# A nanobody on the strands and loops of a DUF1236 domain

The surface this nanobody covers belongs to a DUF1236 domain-containing protein from Phyllobacteriaceae. It runs from the target's N-terminal segment and first helix, across its C-terminal strands, to neighbouring loops, mixing hydrophobic side chains with acidic ones.

Target: MRLGEEQRTEVRNIFREVHVEPERDINFSVDVGAHVPREVHLHRLPARIVEIVPDYRDDQYFVLPDGRIVIVDAGSLEVVAIIG

Starting nanobody: QVQLVETGGGLVQPGGSLRLSCTASGFGSGARYMTWYRQAPGKQRELVAVITKFFGETNYTDSVRGRFTISRDNTKNMVYLQMNSLKPEDTAVYYCNVGKSSSWGQGTQVTVSS

Predicted starting complex, target first:
């Protein structure tokens, strides 16, 4: 199930409104499938995001210095999406 | 149980093109992203391309960027790898996967030779 362009824009706008500080000390490669060290501060997804993408309800996220949003499976600490 | 079937491989001259297909079955709603890997003789299996489920964001290993395109068909549970400008170093067995599942198909052989 794939998001349309309007939903993608809405998702990006929601993350911009939340004002989470970017992680500054990223010392691992951030790619889909990568393991996220426990030291990274993960944040709960906004409820509005989970309404758009219910499959993310148990995920967390962090923000890269360049503004991209990294979605993390909180159980496995695996990167499952990067939204830019 | 995840089952993966790769097709579309073959023998092609340098500079040629091939389109690989992967049919994935046995995964519920759990596939967060889909991948193509390849394994050349005597080498470890390496990541080639990834596409995410909801945003369809793609990434590629550097040696194929600009030449290969991963895509997926949301209606058929299929993922594709369009391979253009093929080089002898692309010779390998190509495998798809759903996330990091431990299930693997037989793969499809791609041979680039003059």
């Amino acid at each position: 199930m794939r998001l349309g362009e309007e939903q993608r824009t809405e998702v990006r706008n929601i993350f911009r409104e939340v004002h989470v500080e970017p992680e500054r000390d990223i010392n691992f490669s951030v790619d889909v499938g990568a393991h996220v060290p426990r030291e990274v501060h993960l944040h709960r997804l906004p409820a509005r995001i989970v309404e758009i993408v219910p499959d993310y309800r148990d995920d967390q996220y962090f923000v890269l210095p360049d503004g991209r949003i990294v979605i993390v499976d909180a159980g496995s600490l695996e990167v499952v999406a990067i939204i830019g | 149980q995840v089952q993966l079937v790769e097709t579309g491989g073959g023998l092609v001259q340098p500079g040629g093109s091939l389109r690989l297909s992967c049919t994935a079955s046995g995964f519920g709603s759990g596939a967060r992203y889909m991948t193509w890997y390849r394994q050349a003789p005597g080498k470890q299996r390496e990541l080639v391309a990834v596409i995410t489920k909801f945003f369809g964001e793609t990434n590629y290993t550097d040696s194929v960027r600009g030449r290969f395109t991963i895509s997926r068909d949301n209606t058929k549970n299929m993922v594709y790898l369009q391979m253009n400008s093929l080089k002898p170093e692309d010779t390998a067995v190509y495998y798809c996967n759903v996330g990091k599942s431990s299930s693997w198909g037989q793969g499809t052989q791609v041979t680039v030779s003059s």

Numbering is sequential along each chain, not an antibody scheme. All structures and binding effects are computed rather than measured, and may be mistaken. Each mutant is built on, and compared with, the best design so far, which I call the template.

## CDR1 and the acidic strands

Incorporating isoleucine in place of the binder's Tyr33 is predicted to reduce affinity sharply. The tyrosine lies against target Val32, Gly33 and Glu78 and hydrogen-bonds to that glutamate. Isoleucine offers neither a flat ring nor a hydroxyl, and the mutant has no reliable docked position to inspect.

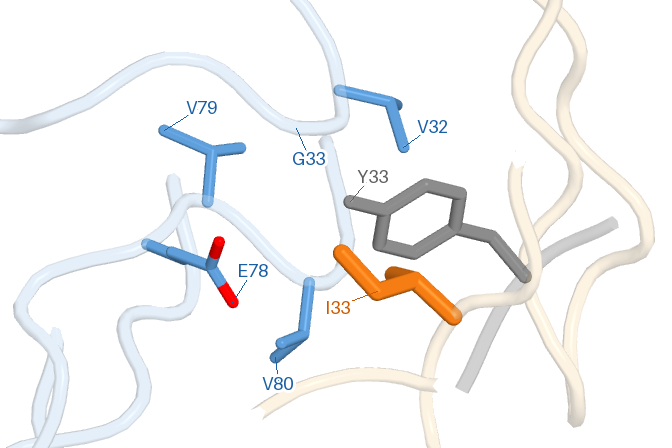
Isoleucine in place of binder Tyr33 near target Val32, Gly33 and Glu78, with the old side chain gray, the new one orange and target residues blue. Dashes in these pictures mark polar contacts in a single prediction; the description keeps to bonds found in a majority of the models.

With glycine in place of the binder's Arg32 and arginine in place of its Tyr33, the prediction is much weaker binding. Arg32 forms salt bridges to target Asp59 and Asp73 and leans on Val80, none of which glycine can do. The ring goes too, so blame cannot be divided, and again the docking is uncertain.

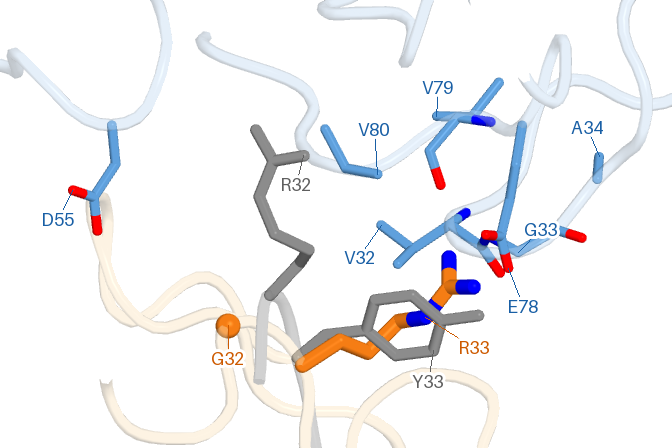
Glycine and arginine in place of binder Arg32 and Tyr33, overlaid on the earlier pose near target Val32, Asp55, Glu78 and Val80.

## CDR2, from the strands to the helix

Predicted binding strength with serine in place of the binder's Thr52 is lower than the template's. Threonine rests on target Val32, whereas serine meets Ala81, and the binder's Tyr33 loses its packing against target Glu78. The missing methyl group probably helped seat the loop.

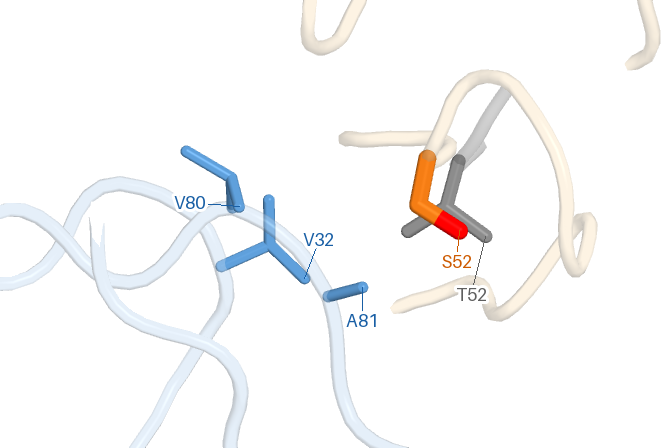
Serine in place of binder Thr52, with target Val32, Val80 and Ala81.

Histidine in place of the binder's Lys53 is expected to leave affinity about the same. The salt bridge to target Asp55 gives way to a hydrogen bond with the Met1 backbone, while binder Glu57 pairs with target Arg12. The new polar contacts may offset the old.

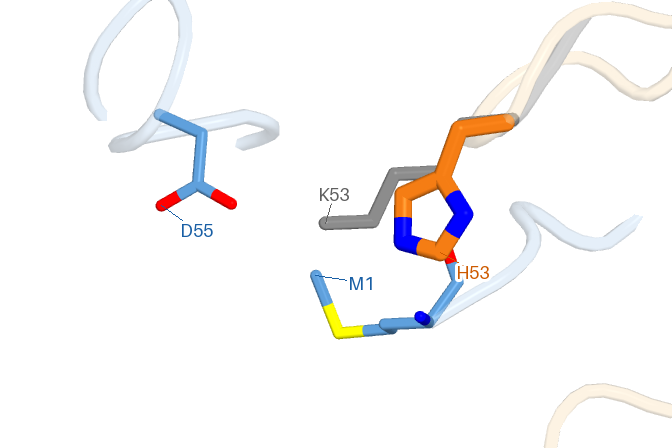
Histidine in place of binder Lys53, with target Met1 and Asp55.

For isoleucine in place of the binder's Tyr33 with tryptophan in place of its Lys53, the computed verdict is weaker binding. Isoleucine touches target Val80 but abandons Val32, Gly33 and Glu78, and tryptophan gives up the Asp55 salt bridge to graze Met1. The contacts do not explain why this pair suffers less than isoleucine alone.

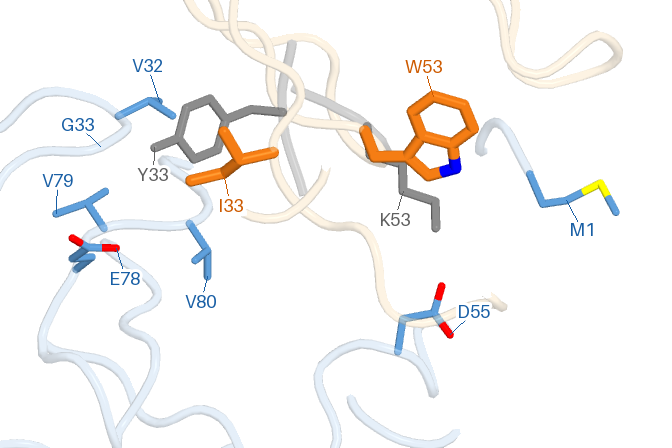
Isoleucine and tryptophan in place of binder Tyr33 and Lys53, with target Met1, Val32, Asp55, Glu78 and Val80.

Modelled binding with valine in place of the binder's Phe55 falls below the template's. The phenyl ring nestles among target Leu3, Arg8, Val11 and Ile83. Valine keeps Ile83 and finds Tyr56, but seems too short to reach the helix.

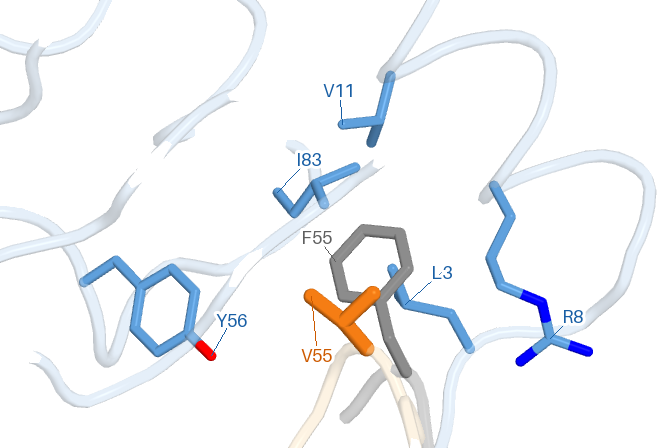
Valine in place of binder Phe55, with target Leu3, Arg8, Val11, Tyr56 and Ile83.

Incorporating glutamine in place of the same Phe55 is predicted to cut affinity steeply. Only its contact with target Leu3 survives, and binder Phe54 loses its main-chain hydrogen bond to that leucine. A polar amide presumably suits this greasy patch even less than a small hydrophobe does.

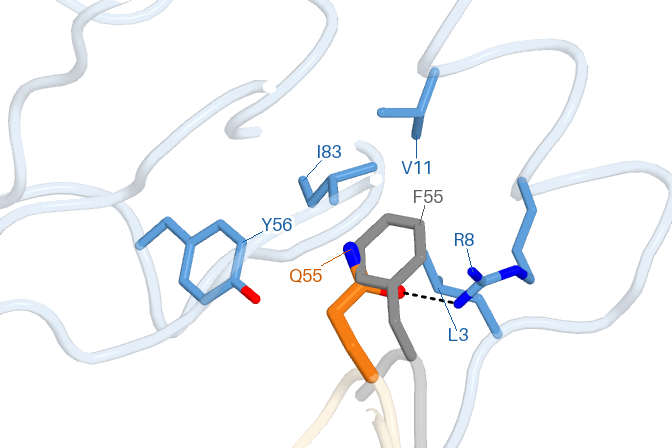
Glutamine in place of binder Phe55, with target Leu3, Arg8, Val11 and Ile83.

## CDR3 and the hydrophobic contacts of CDR1 and CDR2

With asparagine in place of the binder's Gly99, the prediction is improved binding, and this mutant becomes the template. Glycine has no consistent contact, asparagine only brushes target Glu78, and hydrogen bonds to target Arg8 and Gly84 are lost elsewhere. The contacts therefore do not explain the gain, though replacing glycine might stiffen CDR3.

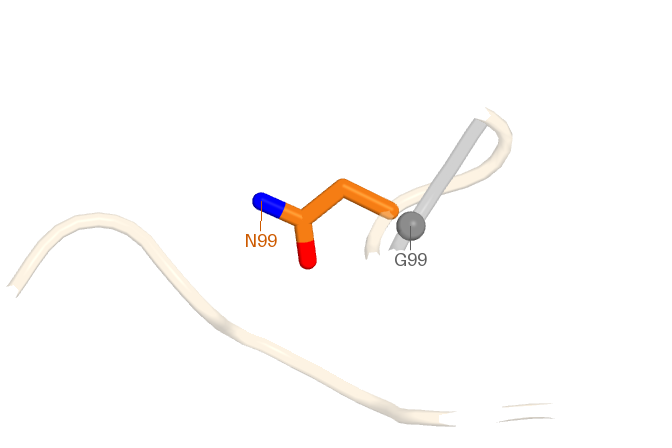
Asparagine in place of binder Gly99, with no target residue close enough to draw.

Computed binding strength with lysine in place of the binder's Tyr33 and leucine in place of its Phe55 is far below the new template's. The nanobody docks differently: lysine leaves target Val32, Gly33 and Glu78 to pair with Asp59, and leucine leaves the helix for Val53 and Asp55. Removing both rings may leave too little to hold the original orientation.

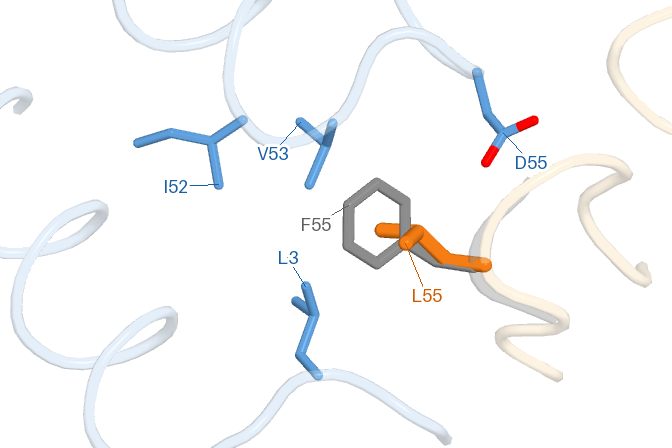
Leucine in place of binder Phe55, with the old binder overlaid on the new pose near target Leu3, Val53 and Asp55.

Leucine in place of the binder's Phe55, together with asparagine in place of its Lys100, is expected to reduce affinity. Leucine reaches target Arg8, Val11 and Ile83 but misses Leu3, to which binder Phe54 also loses its main-chain bond. Asparagine drops the lysine's hydrogen bond to the target's Gly33 backbone. Either change could be responsible.

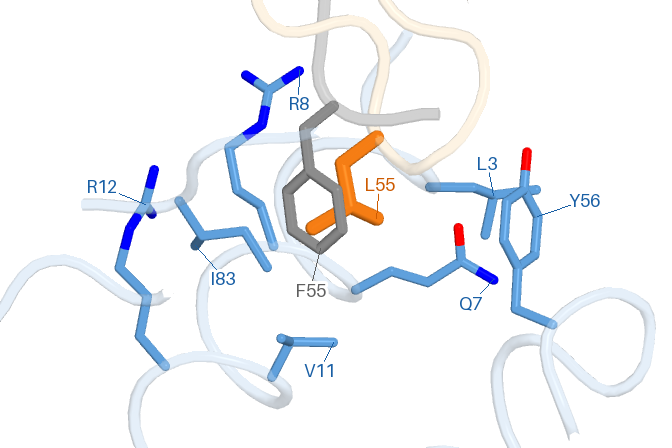
Leucine in place of binder Phe55, with target Leu3, Arg8, Val11 and Ile83.

For phenylalanine in place of the binder's Tyr33 with arginine in place of its Lys100, the modelled result is weaker binding. The ring still covers target Val32, Gly33 and Val80 but, lacking a hydroxyl, releases Glu78. Arginine reproduces the lysine's contacts with target Gly33. The lost hydrogen bond is the visible difference, but neither change is isolated.

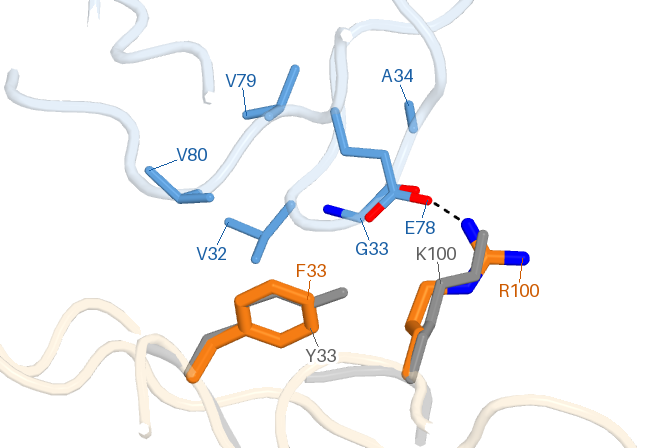
Phenylalanine and arginine in place of binder Tyr33 and Lys100, with target Val32, Gly33, Glu78 and Val80.

Predicted binding strength with phenylalanine in place of the binder's Tyr33 and valine in place of its Phe54 is higher, and both changes enter the template. The bond to target Glu78 is again lost, so it is evidently dispensable. Valine keeps the main-chain bond to target Leu3 and the contacts with Leu3, Val53, Asp55 and Tyr56, while binder Phe55 gains Gln7 and regains its backbone bond to Arg8. A smaller neighbour may let that ring settle, though valine is not tested alone.

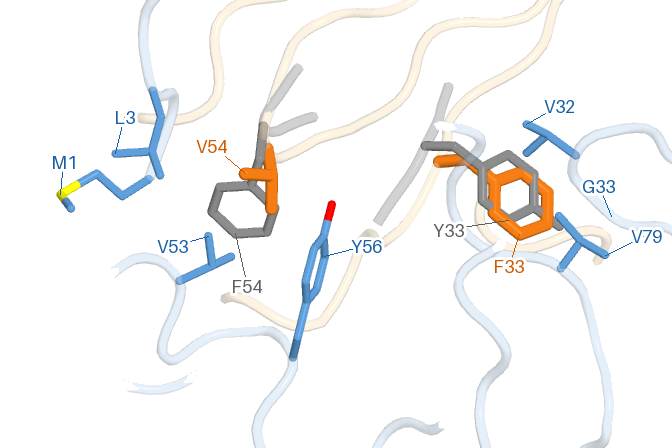
Valine and phenylalanine in place of binder Phe54 and Tyr33, with target Leu3, Val32, Gly33, Val53 and Tyr56.

Incorporating tyrosine in place of the binder's Lys53 and leucine in place of its Phe55 is predicted to lower affinity greatly. Tyrosine trades the salt bridge with target Asp55 for packing and a hydrogen bond at Arg2. Leucine holds target Leu3, Arg8 and Ile83 but loses Gln7, Val11 and the backbone bond to Arg8, suggesting a looser grip on the helix.

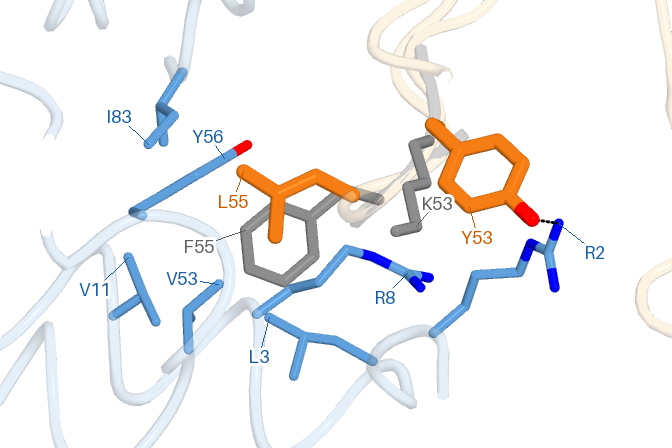
Tyrosine and leucine in place of binder Lys53 and Phe55, with target Arg2, Leu3, Arg8, Val11 and Ile83.

With glutamine in place of the binder's Lys100, computed binding is essentially unchanged, and the template keeps lysine. Glutamine sits against target Gly33 and bonds to its backbone just as lysine does, so a neutral donor appears sufficient.

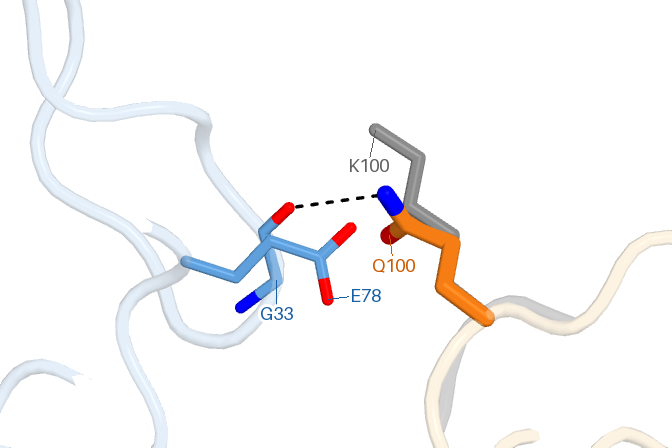
Glutamine in place of binder Lys100, with target Gly33 and Glu78.

Modelled binding with tyrosine back in place of the binder's Phe33 and leucine in place of its Phe55 is far weaker than the template's. Tyrosine recovers the hydrogen bond to target Glu78 but loses Val80, and leucine again misses Gln7, Val11 and the backbone bond to Arg8. Every mutant with this leucine fares worse, which casts suspicion on it, although it always has company.

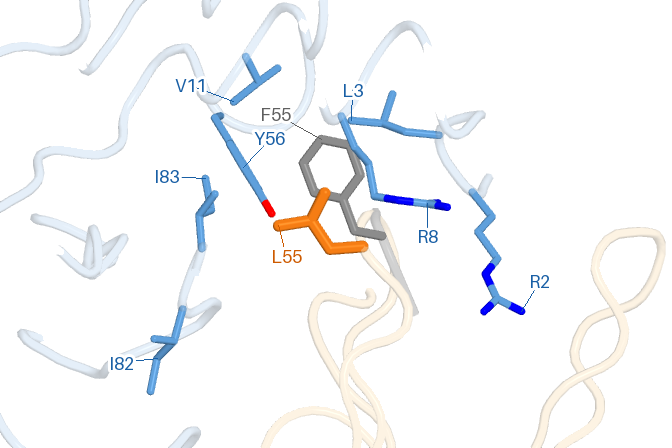
Leucine in place of binder Phe55, with target Leu3, Arg8, Val11 and Ile83.

## The edge of CDR2 and its neighbours

Tyrosine in place of the binder's Glu57, with glutamine in place of its Asn59, is expected to reduce affinity severely. In this template the glutamate forms a salt bridge with target Arg8, whereas tyrosine lies against Val32 and Ile82. Glutamine turns a glancing contact with target Asp31 into hydrogen bonds to that residue and the Val32 backbone. These additions apparently cannot repay the lost charge pair and slightly thinner packing at binder Val54 and Phe55.

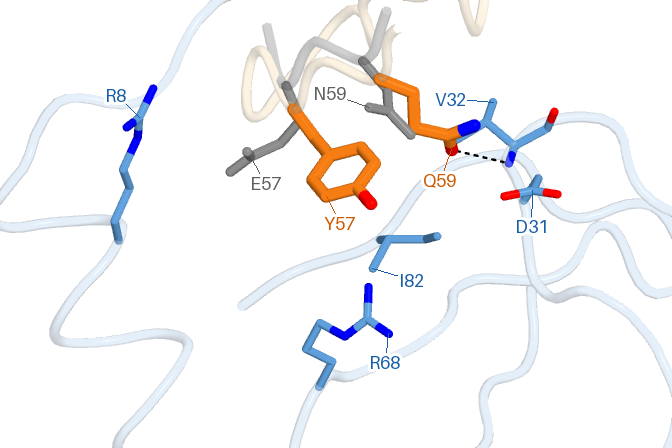
Tyrosine and glutamine in place of binder Glu57 and Asn59, with target Arg8, Asp31, Val32 and Ile82.

For aspartate in place of the binder's Glu57 with asparagine in place of its Lys100, the prediction is stronger binding, and both join the template. Aspartate preserves the salt bridge to target Arg8, and asparagine this time keeps the hydrogen bond to the Gly33 backbone, though not the packing. Shorter side chains may lose less freedom in making the same bonds, but the contacts show no clear gain, and credit cannot be split.

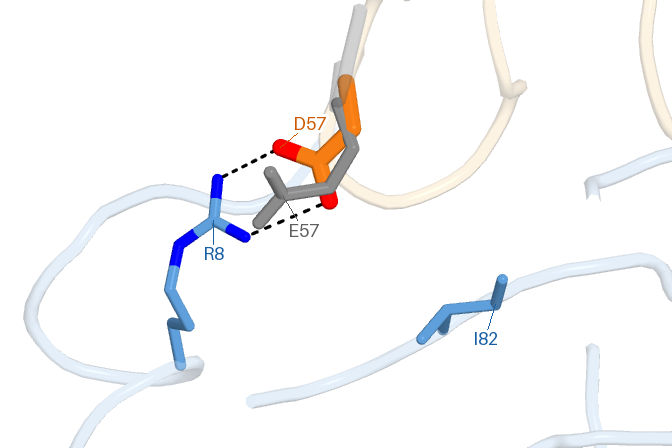
Aspartate in place of binder Glu57, with target Arg8 and Ile82.

Predicted binding strength with tryptophan in place of the binder's Phe55 and tyrosine in place of its Asp57 is far lower. Tryptophan spreads over target Leu3, Arg8, Val11, Arg12 and Ile83, and tyrosine meets Asp31, Val32 and Ile82. Yet the Arg8 salt bridge disappears, as does binder Asn100's bond to target Gly33. As with the earlier tyrosine here, broader contact seems a poor exchange for the acid.

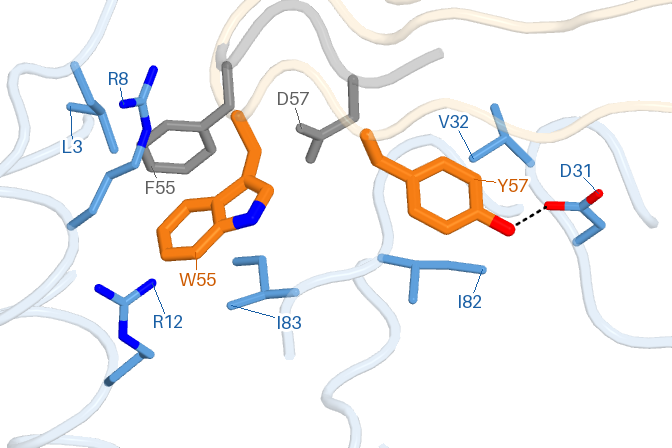
Tryptophan and tyrosine in place of binder Phe55 and Asp57, with target Leu3, Arg8, Arg12, Asp31, Ile82 and Ile83.

## What this surface asks of a binder

The best design carries Phe33, Val54, Asp57, Asn99 and Asn100. Its interface is modelled with confidence, and it is predicted to bind far better than the starting nanobody.

Final nanobody: QVQLVETGGGLVQPGGSLRLSCTASGFGSGARFMTWYRQAPGKQRELVAVITKVFGDTNYTDSVRGRFTISRDNTKNMVYLQMNSLKPEDTAVYYCNVNNSSSWGQGTQVTVSS

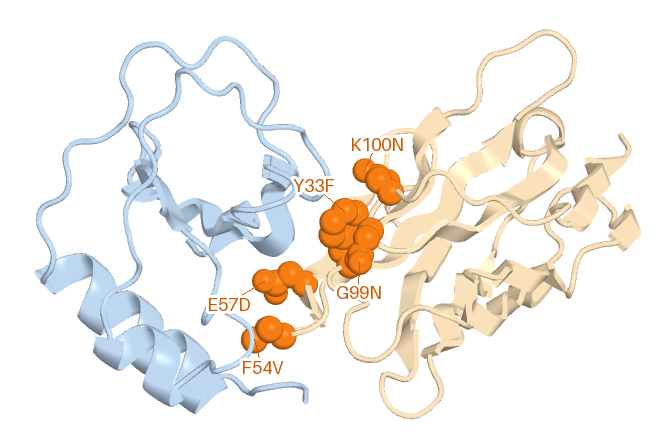
The whole final complex, with the target pale blue, the binder pale orange and side chains that differ from the start as orange spheres.

The predictions favor an aromatic ring at binder position 33, over target Val32, Gly33 and Val80, and phenylalanine at 55, against target Leu3 and the helix. Threonine at 52 beats serine beside target Val32. Valine suffices at 54, where the binder's main chain bonds to target Leu3.

Around this core they favor matched charges: binder Arg32 facing target Asp59 and Asp73, although it is never changed alone, and an acid at 57 facing target Arg8. Binder Lys53 pairs with target Asp55, but histidine does about as well. Asparagine is preferred to glycine at binder position 99, and a neutral hydrogen-bond donor at 100 can serve the target's Gly33 backbone.

The changes to avoid, on these predictions, are nonaromatic side chains at binder position 33 and smaller or polar ones at 55. Large rings at 53 or 57 and tryptophan at 55 are also suspect, appearing only in double mutants that fare worse.